Target, a cytochrome c biogenesis protein from Burkholderiales: MTTTVDSAGDADRLAALMVERCLAACVQVQQITAHYRWQAALHRDVEWRLTCKTAMDRVDALLAALAEEHPYDLPQLLVQTARAELRYAQWVNEQTRPPAQSLAGTRASKAASGSSGRPNR

Starting nanobody (VHH): EVQLVESGGGLVQAGGSLRLSCAASGFTGSIDQAYWYRQAPGKEREWVAAIDDDDSTVYADSVKGRFTISRDNSKNTVYLQMNSLKPEDTAVYYCNVLFDEGDDLYDDYWGQGTQVTVSS

Modelled complex:
């Protein structure tokens, strides 16, 4: 799932929120330049793209949360289905279950069990 | 037009076995990856097993050694063999498949679920 915002602050806020709510396993943020036509004029703007990695069954919840929290009236909300390596897909699934208990306990346990000490992305 | 039909659920006593099937129809591609999920009453859906296009498999710890995912591409069907069933395996089981529709286009589909009930 991909969206864009016009500030690094909003990008960081949304990225943290989607991960904290278990709506995405990982959110990658990239600074981009957008060229577009609006009201018969050409524009060039700096934006930030968020790429959210989530499970297939969490896509609707992620879209709803982004529609509610996004600063734009008409945000870009693009969904692509991708084939993933099975252990990465397993990790994405595990990180995107709605929490029944404390997220801090679940996140700490996952990070501690990582063999490389590096989180998956 | 694509349809997934799960079958093979039912009531079984603890220690028993069931074989679930997920048959795909109405598509022009092939099953690339397949997944089994389950959802017990009042709980969140959980991942159970997955199979890749080379038949490599991954299982949740709670089912390792008891469950086996497999597939038959000639029938576009995915299976879950469930042995040594326990009451905690009681859930609706869902099949989810990723199709390769050609030209590296992927689409995913879900079945409606089949009930498995394990009595003690």
């Amino acid at each position: 799932m991909t969206t864009t915002v016009d500030s690094a602050g909003d990008a960081d806020r949304l990225a943290a929120l989607m991960v904290e709510r278990c709506l995405a396993a990982c959110v990658q943020v990239q600074q981009i330049t957008a060229h577009y036509r609006w009201q018969a004029a050409l524009h060039r703007d700096v934006e930030w793209r968020l790429t959210c990695k989530t499970a297939m069954d969490r896509v609707d919840a992620l879209l709803a949360a982004l529609a509610e929290e996004h600063p734009y009236d008409l945000p870009q909300l693009l969904v692509q289905t991708a084939r993933a390596e099975l252990r990465y897909a397993q990790w994405v699934n595990e990180q995107t279950r709605p929490p029944a208990q404390s997220l801090a306990g679940t996140r700490a346990s996952k990070a501690a069990s990582g063999s490389s000490g590096r989180p998956n992305r | 037009e694509v349809q997934l039909v799960e079958s093979g659920g039912g009531l079984v006593q603890a220690g028993g076995s069931l074989r679930l099937s997920c048959a795909a129809s109405g598509f022009t591609g092939s099953i690339d990856q397949a997944y089994w999920y389950r959802q017990a009453p009042g709980k969140e859906r959980e991942w159970v097993a997955a199979i890749d296009d080379d038949d490599s498999t991954v299982y949740a710890d709670s089912v390792k050694g008891r469950f086996t995912i497999s597939r038959d591409n000639s029938k576009n069907t995915v299976y879950l063999q469930m042995n040594s069933l326990k009451p905690e395996d009681t859930a609706v089981y869902y099949c989810n498949v990723l199709f390769d529709e050609g030209d590296d286009l992927y689409d995913d589909y879900w079945g409606q679920g089949t009930q498995v009930t394990v009595s003690s």

The target's site comprised Met56, Asp57, Leu86, Ala89, Gln90, Asn93 and Glu94 in helices, and Ala55, Thr81, Arg83, Ala84, Arg97 and Pro98 in loops. Initially, the binder's Asp32, Asp52 and Asp53 formed salt bridges with target Arg83, while its Tyr35, Asp108 and Trp110 lay against target Met56. Numbering is sequential along each chain, with no antibody scheme applied.

All structures and outcomes here were computed, not measured in an assay. Every edit was made to the binder, and each candidate was built on and compared with the best design so far, the incumbent.

## Candidate 1

Asp32Glu + Ser56Val was predicted to bind on par with the incumbent, which stayed. In CDR1, glutamate kept aspartate's salt bridge to target Arg83, so the longer acid apparently served equally well. In CDR2, valine only grazed target Leu86, as serine had.

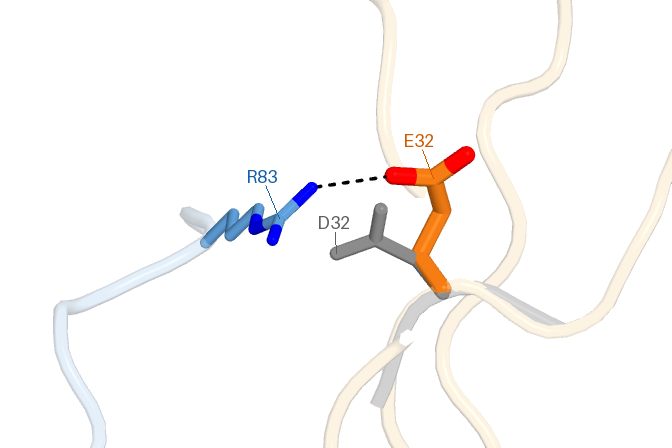
Asp32Glu beside target Arg83, with the old side chain gray, the new one orange and the target blue. In every panel, a dashed line is a polar contact in that particular model; only those that persist from model to model count as bonds in the text.

## Candidate 2

Introduced into the incumbent, Asp108Asn produced a predicted gain in binding and was carried forward. This CDR3 aspartate had rested against target Met56 and Thr81. Asparagine kept only the Met56 contact, while the binder's framework Arg45 gained one with target Asp57. A neutral amide probably cost less to bury beside methionine than a charged carboxylate.

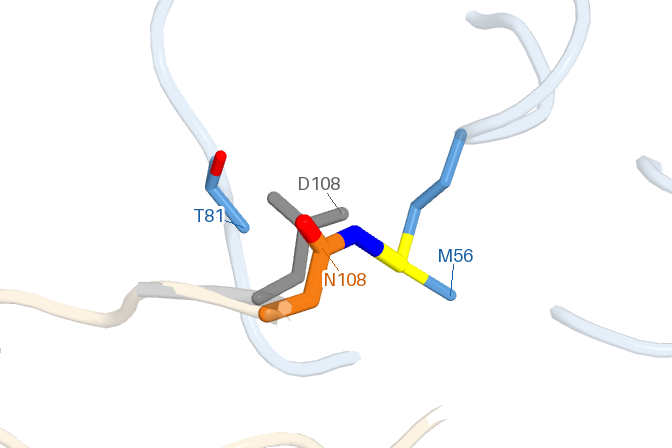
Asp108Asn with target Met56 and Thr81.

## Candidate 3

My read on Tyr35Phe + Leu98Asp was a probable large loss in affinity, so the incumbent stayed. CDR1 Tyr35 had touched target Met56 and Leu86, and CDR3 Leu98 had leaned on target Arg83. The variant could not be placed reliably, leaving no new contacts to inspect. Aspartate near arginine sounds attractive, but it gave up a hydrophobic side chain, and the loss of tyrosine's hydroxyl could also have mattered.

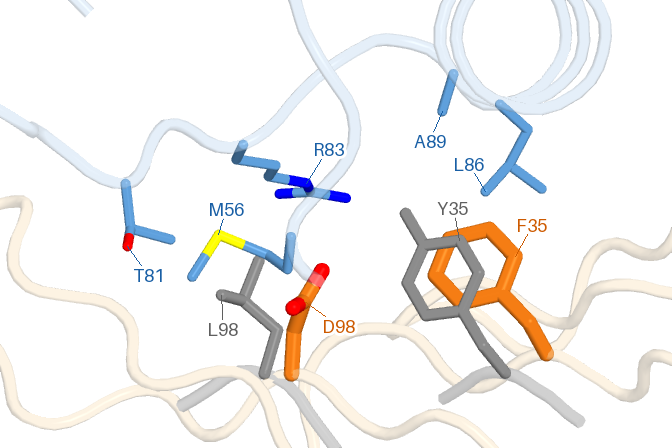
Tyr35Phe + Leu98Asp with target Met56, Thr81, Arg83, Leu86 and Ala89.

## Candidate 4

The Gln33Asp + Leu98Tyr variant's predicted affinity sank far below the incumbent's, and it was dropped with its binding position unresolved. CDR1 Gln33 had hydrogen-bonded to the backbone of target Ala84, which a shorter acid might not manage. Tyrosine may also have been too bulky for leucine's place beside target Arg83. Either edit could have been responsible.

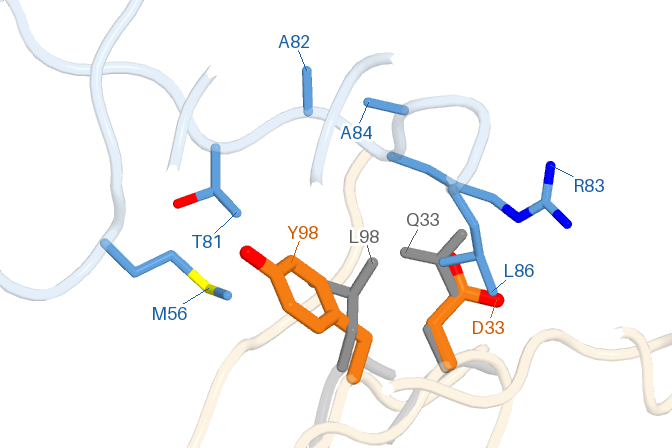
Gln33Asp + Leu98Tyr laid onto the incumbent's pose, near target Thr81, Arg83 and Ala84.

## Candidate 5

The model estimated that Asp54Glu + Leu98Val boosted binding, and the pair joined the incumbent. Neither acid at CDR2 position 54 made steady contact. Valine sat against target Thr81, where leucine had met Arg83. The binder's Gln33 gained contact with target Arg83 and its Tyr35 with target Ala89, while its Ala50 lost its packing against Leu86 and its Asp52 lost the Arg83 salt bridge. A compact hydrophobic residue may have let the surfaces settle better, though neither edit was tested alone.

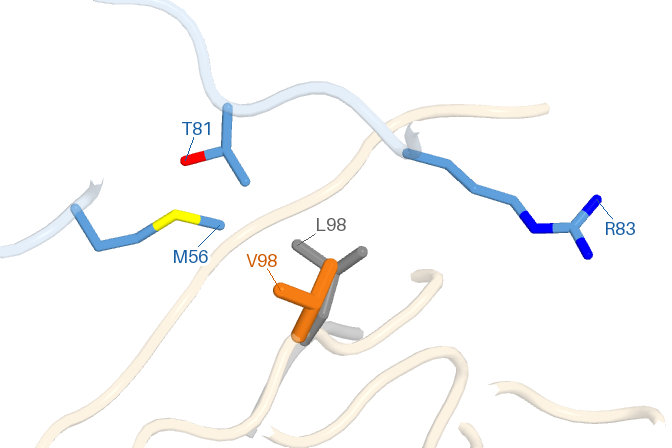
Leu98Val with target Met56, Thr81 and Arg83.

## Candidate 6

After Val98Ser + Tyr106Phe + Asp107Glu, the modelled interface was far less stable, and the incumbent stood. All of these CDR3 residues had been at target Thr81: Val98 against it, Tyr106 spanning it and Arg83, and Asp107 just brushing it. No dependable arrangement emerged for the variant. Polar serine may have weakened that packing, but the missing tyrosine hydroxyl and the longer acid remained suspects too.

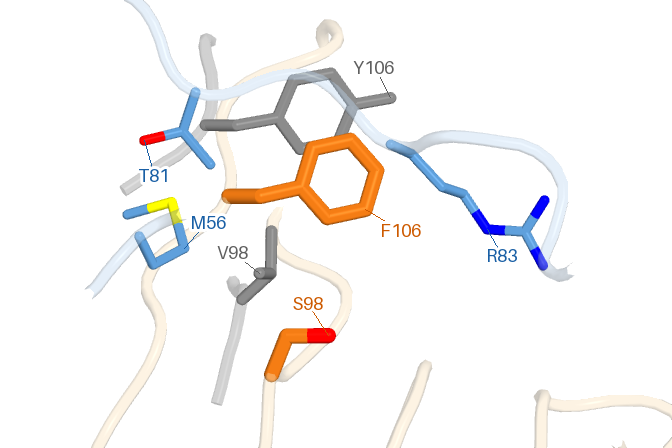
Val98Ser and Tyr106Phe with target Met56, Thr81 and Arg83.

## Candidate 7

The Thr57Arg variant was expected to bind about as well as the incumbent and was not kept. Both side chains at this CDR2 position merely skimmed target Leu86, which probably explains why a large charged residue was tolerated. The binder's Asp52 regained its salt bridge to target Arg83 without evident benefit.

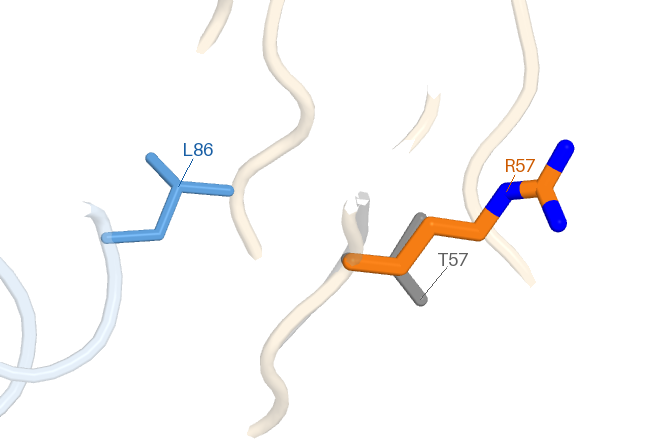
Thr57Arg near target Leu86.

## Candidate 8

Adding Ala50Phe + Ser56Asp produced a large predicted loss in binding, so the incumbent remained. Both CDR2 residues had been only marginally in touch with target Leu86. Now phenylalanine lay against Leu86 and Ala89, and aspartate against Leu86. However, the binder lost contacts from Tyr35 to target Ala89 and from Tyr106 to target Thr81, along with Tyr59's backbone hydrogen bond to target Gln90. The ring suited the hydrophobic patch chemically, but accommodating the pair may have unsettled the surrounding fit.

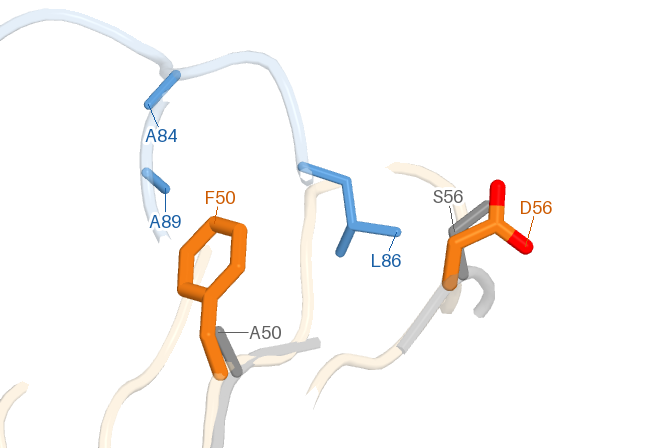
Ala50Phe + Ser56Asp with target Ala84, Leu86 and Ala89.

## Candidate 9

I read Leu105Asn as probably making no real difference to affinity, and it was set aside. Neither residue at this CDR3 position steadily touched the target, so trading a hydrophobic side chain for a polar one presumably had little to disturb.

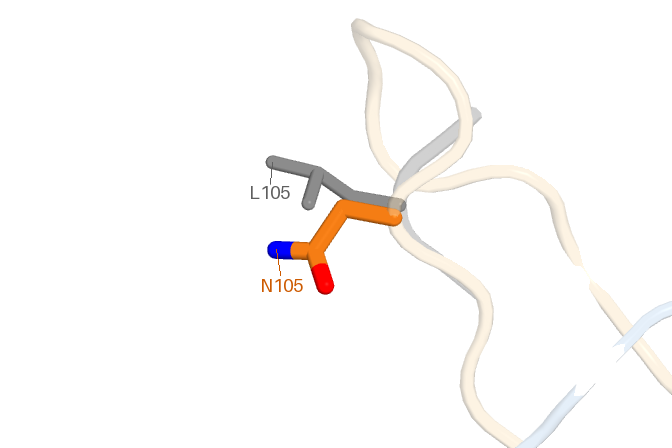
Leu105Asn, with no target residue close enough to draw.

## Candidate 10

With Ala50Phe alone, predicted affinity fell far below that of the incumbent, which stayed. Alanine had only just reached target Leu86, and the variant gave no trustworthy complex. Light contact evidently did not guarantee that a large ring could be added, at least in this sequence background.

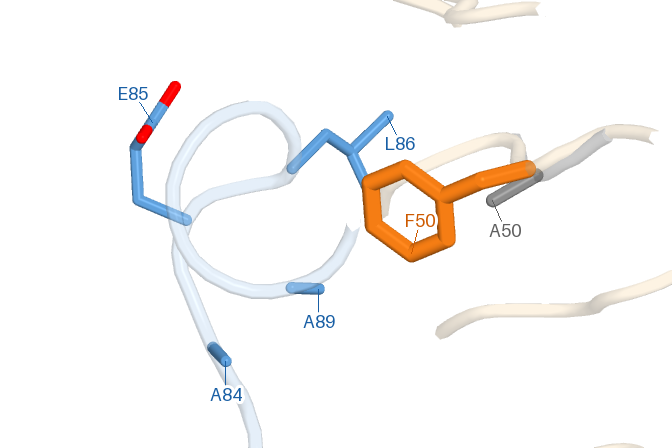
Ala50Phe laid onto the incumbent's pose, near target Ala84, Glu85, Leu86 and Ala89.

## Candidate 11

By the model's estimate, Ala50Phe + Ser56Asp + Glu101Val strengthened binding, and this became the incumbent. Phe50 again covered target Leu86 and Ala89, with Asp56 against Leu86. The binder's Gln33 gained packing with target Ala84 and its Tyr37 with target Met56. The binder's Asp32 lost packing with Arg83 but kept the salt bridge, and the Tyr35 contact to Ala89 and Tyr59 bond to Gln90 disappeared again.

Only Glu101Val separated this from candidate 8, so it made the difference in this background. Yet CDR3 position 101 made no steady contact before or after, so the contacts did not explain the reversal. A change in loop shape or overall charge was possible.

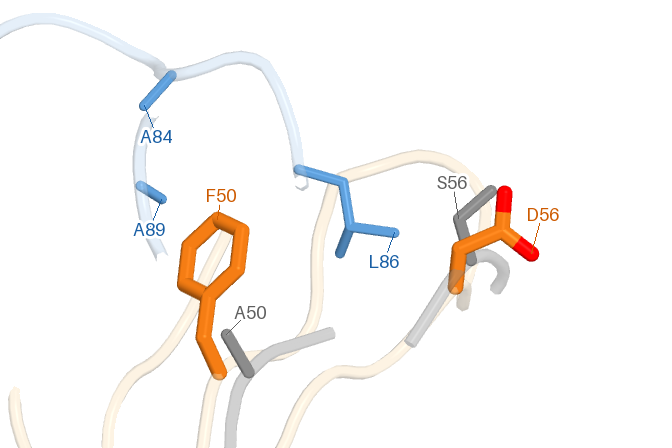
Ala50Phe and Ser56Asp with target Ala84, Leu86 and Ala89.

## Candidate 12

Thr57Arg + Asp104Gly + Leu105Asn gave a much less stable predicted interface and was discarded, with no reliable placement on the target. Thr57 had scarcely met target Leu86, and CDR3 Asp104 and Leu105 had no steady contacts. The other two edits had been neutral singly on an earlier incumbent, which cast suspicion on glycine, a residue that can loosen a loop.

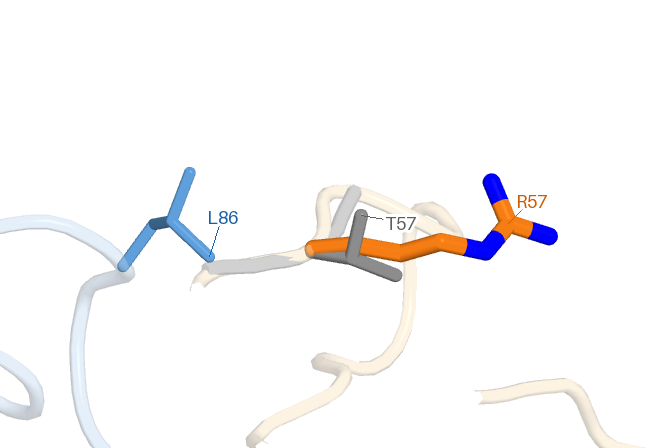
Thr57Arg laid onto the incumbent's pose, near target Leu86.

## Candidate 13

The Tyr35Ser + Asp52Phe variant was predicted to bind far more weakly, so the incumbent held. Tyr35 had rested on target Met56 and CDR2 Asp52 on target Leu86, and the new complex was too uncertain to read. Serine removed an aromatic surface, while another ring near the binder's Phe50 may have crowded Leu86. The two effects could not be separated.

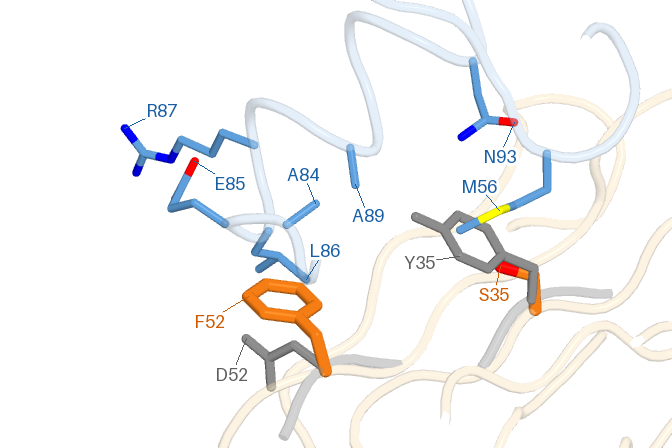
Tyr35Ser + Asp52Phe laid onto the incumbent's pose, near target Met56, Leu86 and Ala89.

## Candidate 14

Thr57Arg + Leu105Asn produced no net change in predicted binding and was not adopted. Position 57 still grazed target Leu86 and position 105 still lacked steady contact, although the binder's Val98 lost touch with target Thr81. Comparison with candidate 12 tied that earlier loss to Asp104Gly in this background, perhaps because aspartate helped hold CDR3 in shape.

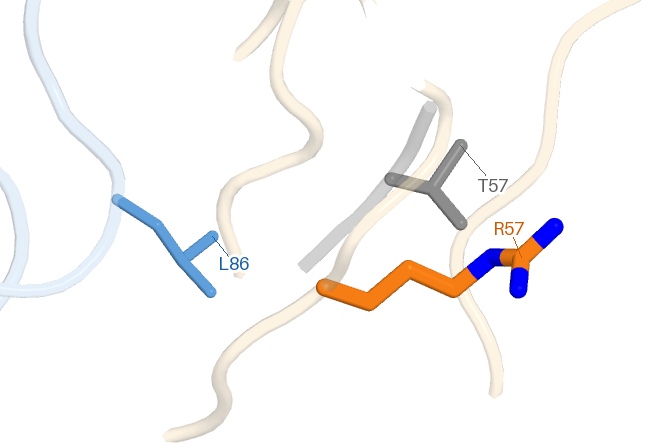
Thr57Arg near target Leu86.

## Candidate 15

My reading of Asp32Asn + Gln33Val + Tyr35Phe was a likely steep loss in affinity, and the incumbent remained. No credible binding position was found. Asparagine removed the charge behind the salt bridge to target Arg83. Valine could not reproduce a glutamine side-chain hydrogen bond to target Ala84, and phenylalanine removed the hydroxyl from the ring beside target Met56. Any of these CDR1 changes might have contributed.

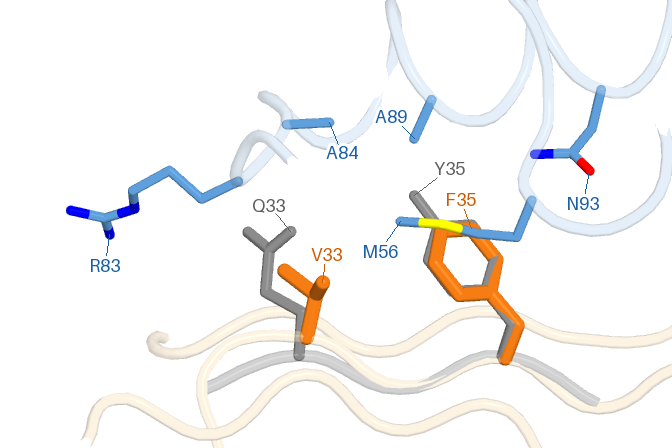
Gln33Val and Tyr35Phe laid onto the incumbent's pose, near target Met56, Arg83 and Ala84.

## The overall best design

Candidate 11 finished best, carrying Ala50Phe + Asp54Glu + Ser56Asp + Leu98Val + Glu101Val + Asp108Asn. Its interface was modelled confidently, and its predicted binding was far better than the starting design's.

Final sequence: EVQLVESGGGLVQAGGSLRLSCAASGFTGSIDQAYWYRQAPGKEREWVAFIDDEDDTVYADSVKGRFTISRDNSKNTVYLQMNSLKPEDTAVYYCNVVFDVGDDLYDNYWGQGTQVTVSS

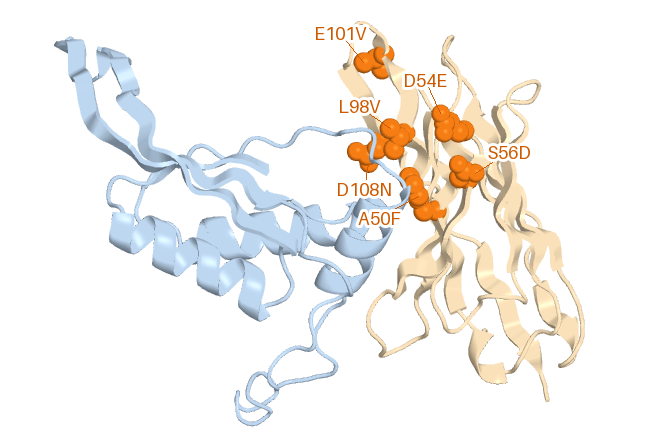
The final complex, with the target pale blue, the binder pale orange and the changed side chains as orange spheres.

## What this target wants

Around target Arg83 and Ala84, the predictions favored an acid at binder position 32, with Asp53 also pairing with the arginine and Gln33 bonding to the Ala84 backbone. At target Met56 and Thr81, they favored neutral Asn108, which ultimately hydrogen-bonded to Thr81, and an aliphatic residue at 98, alongside Tyr35 and Tyr106. The binder's framework Tyr37, Arg45, Trp47 and Trp110 extended the interface across target Met56, Asp57, Gln90, Asn93 and Arg97, but were never varied.

Over target Leu86 and Ala89, Phe50 was favored only in the company of Asp56 and Val101. Binder positions 57 and 105 were tolerant. The predictions argued against Phe50 alone and against glycine at 104. They also disfavored every variant that replaced Gln33 or Tyr35, or put Asp, Ser or Tyr at 98, though those edits always came with others.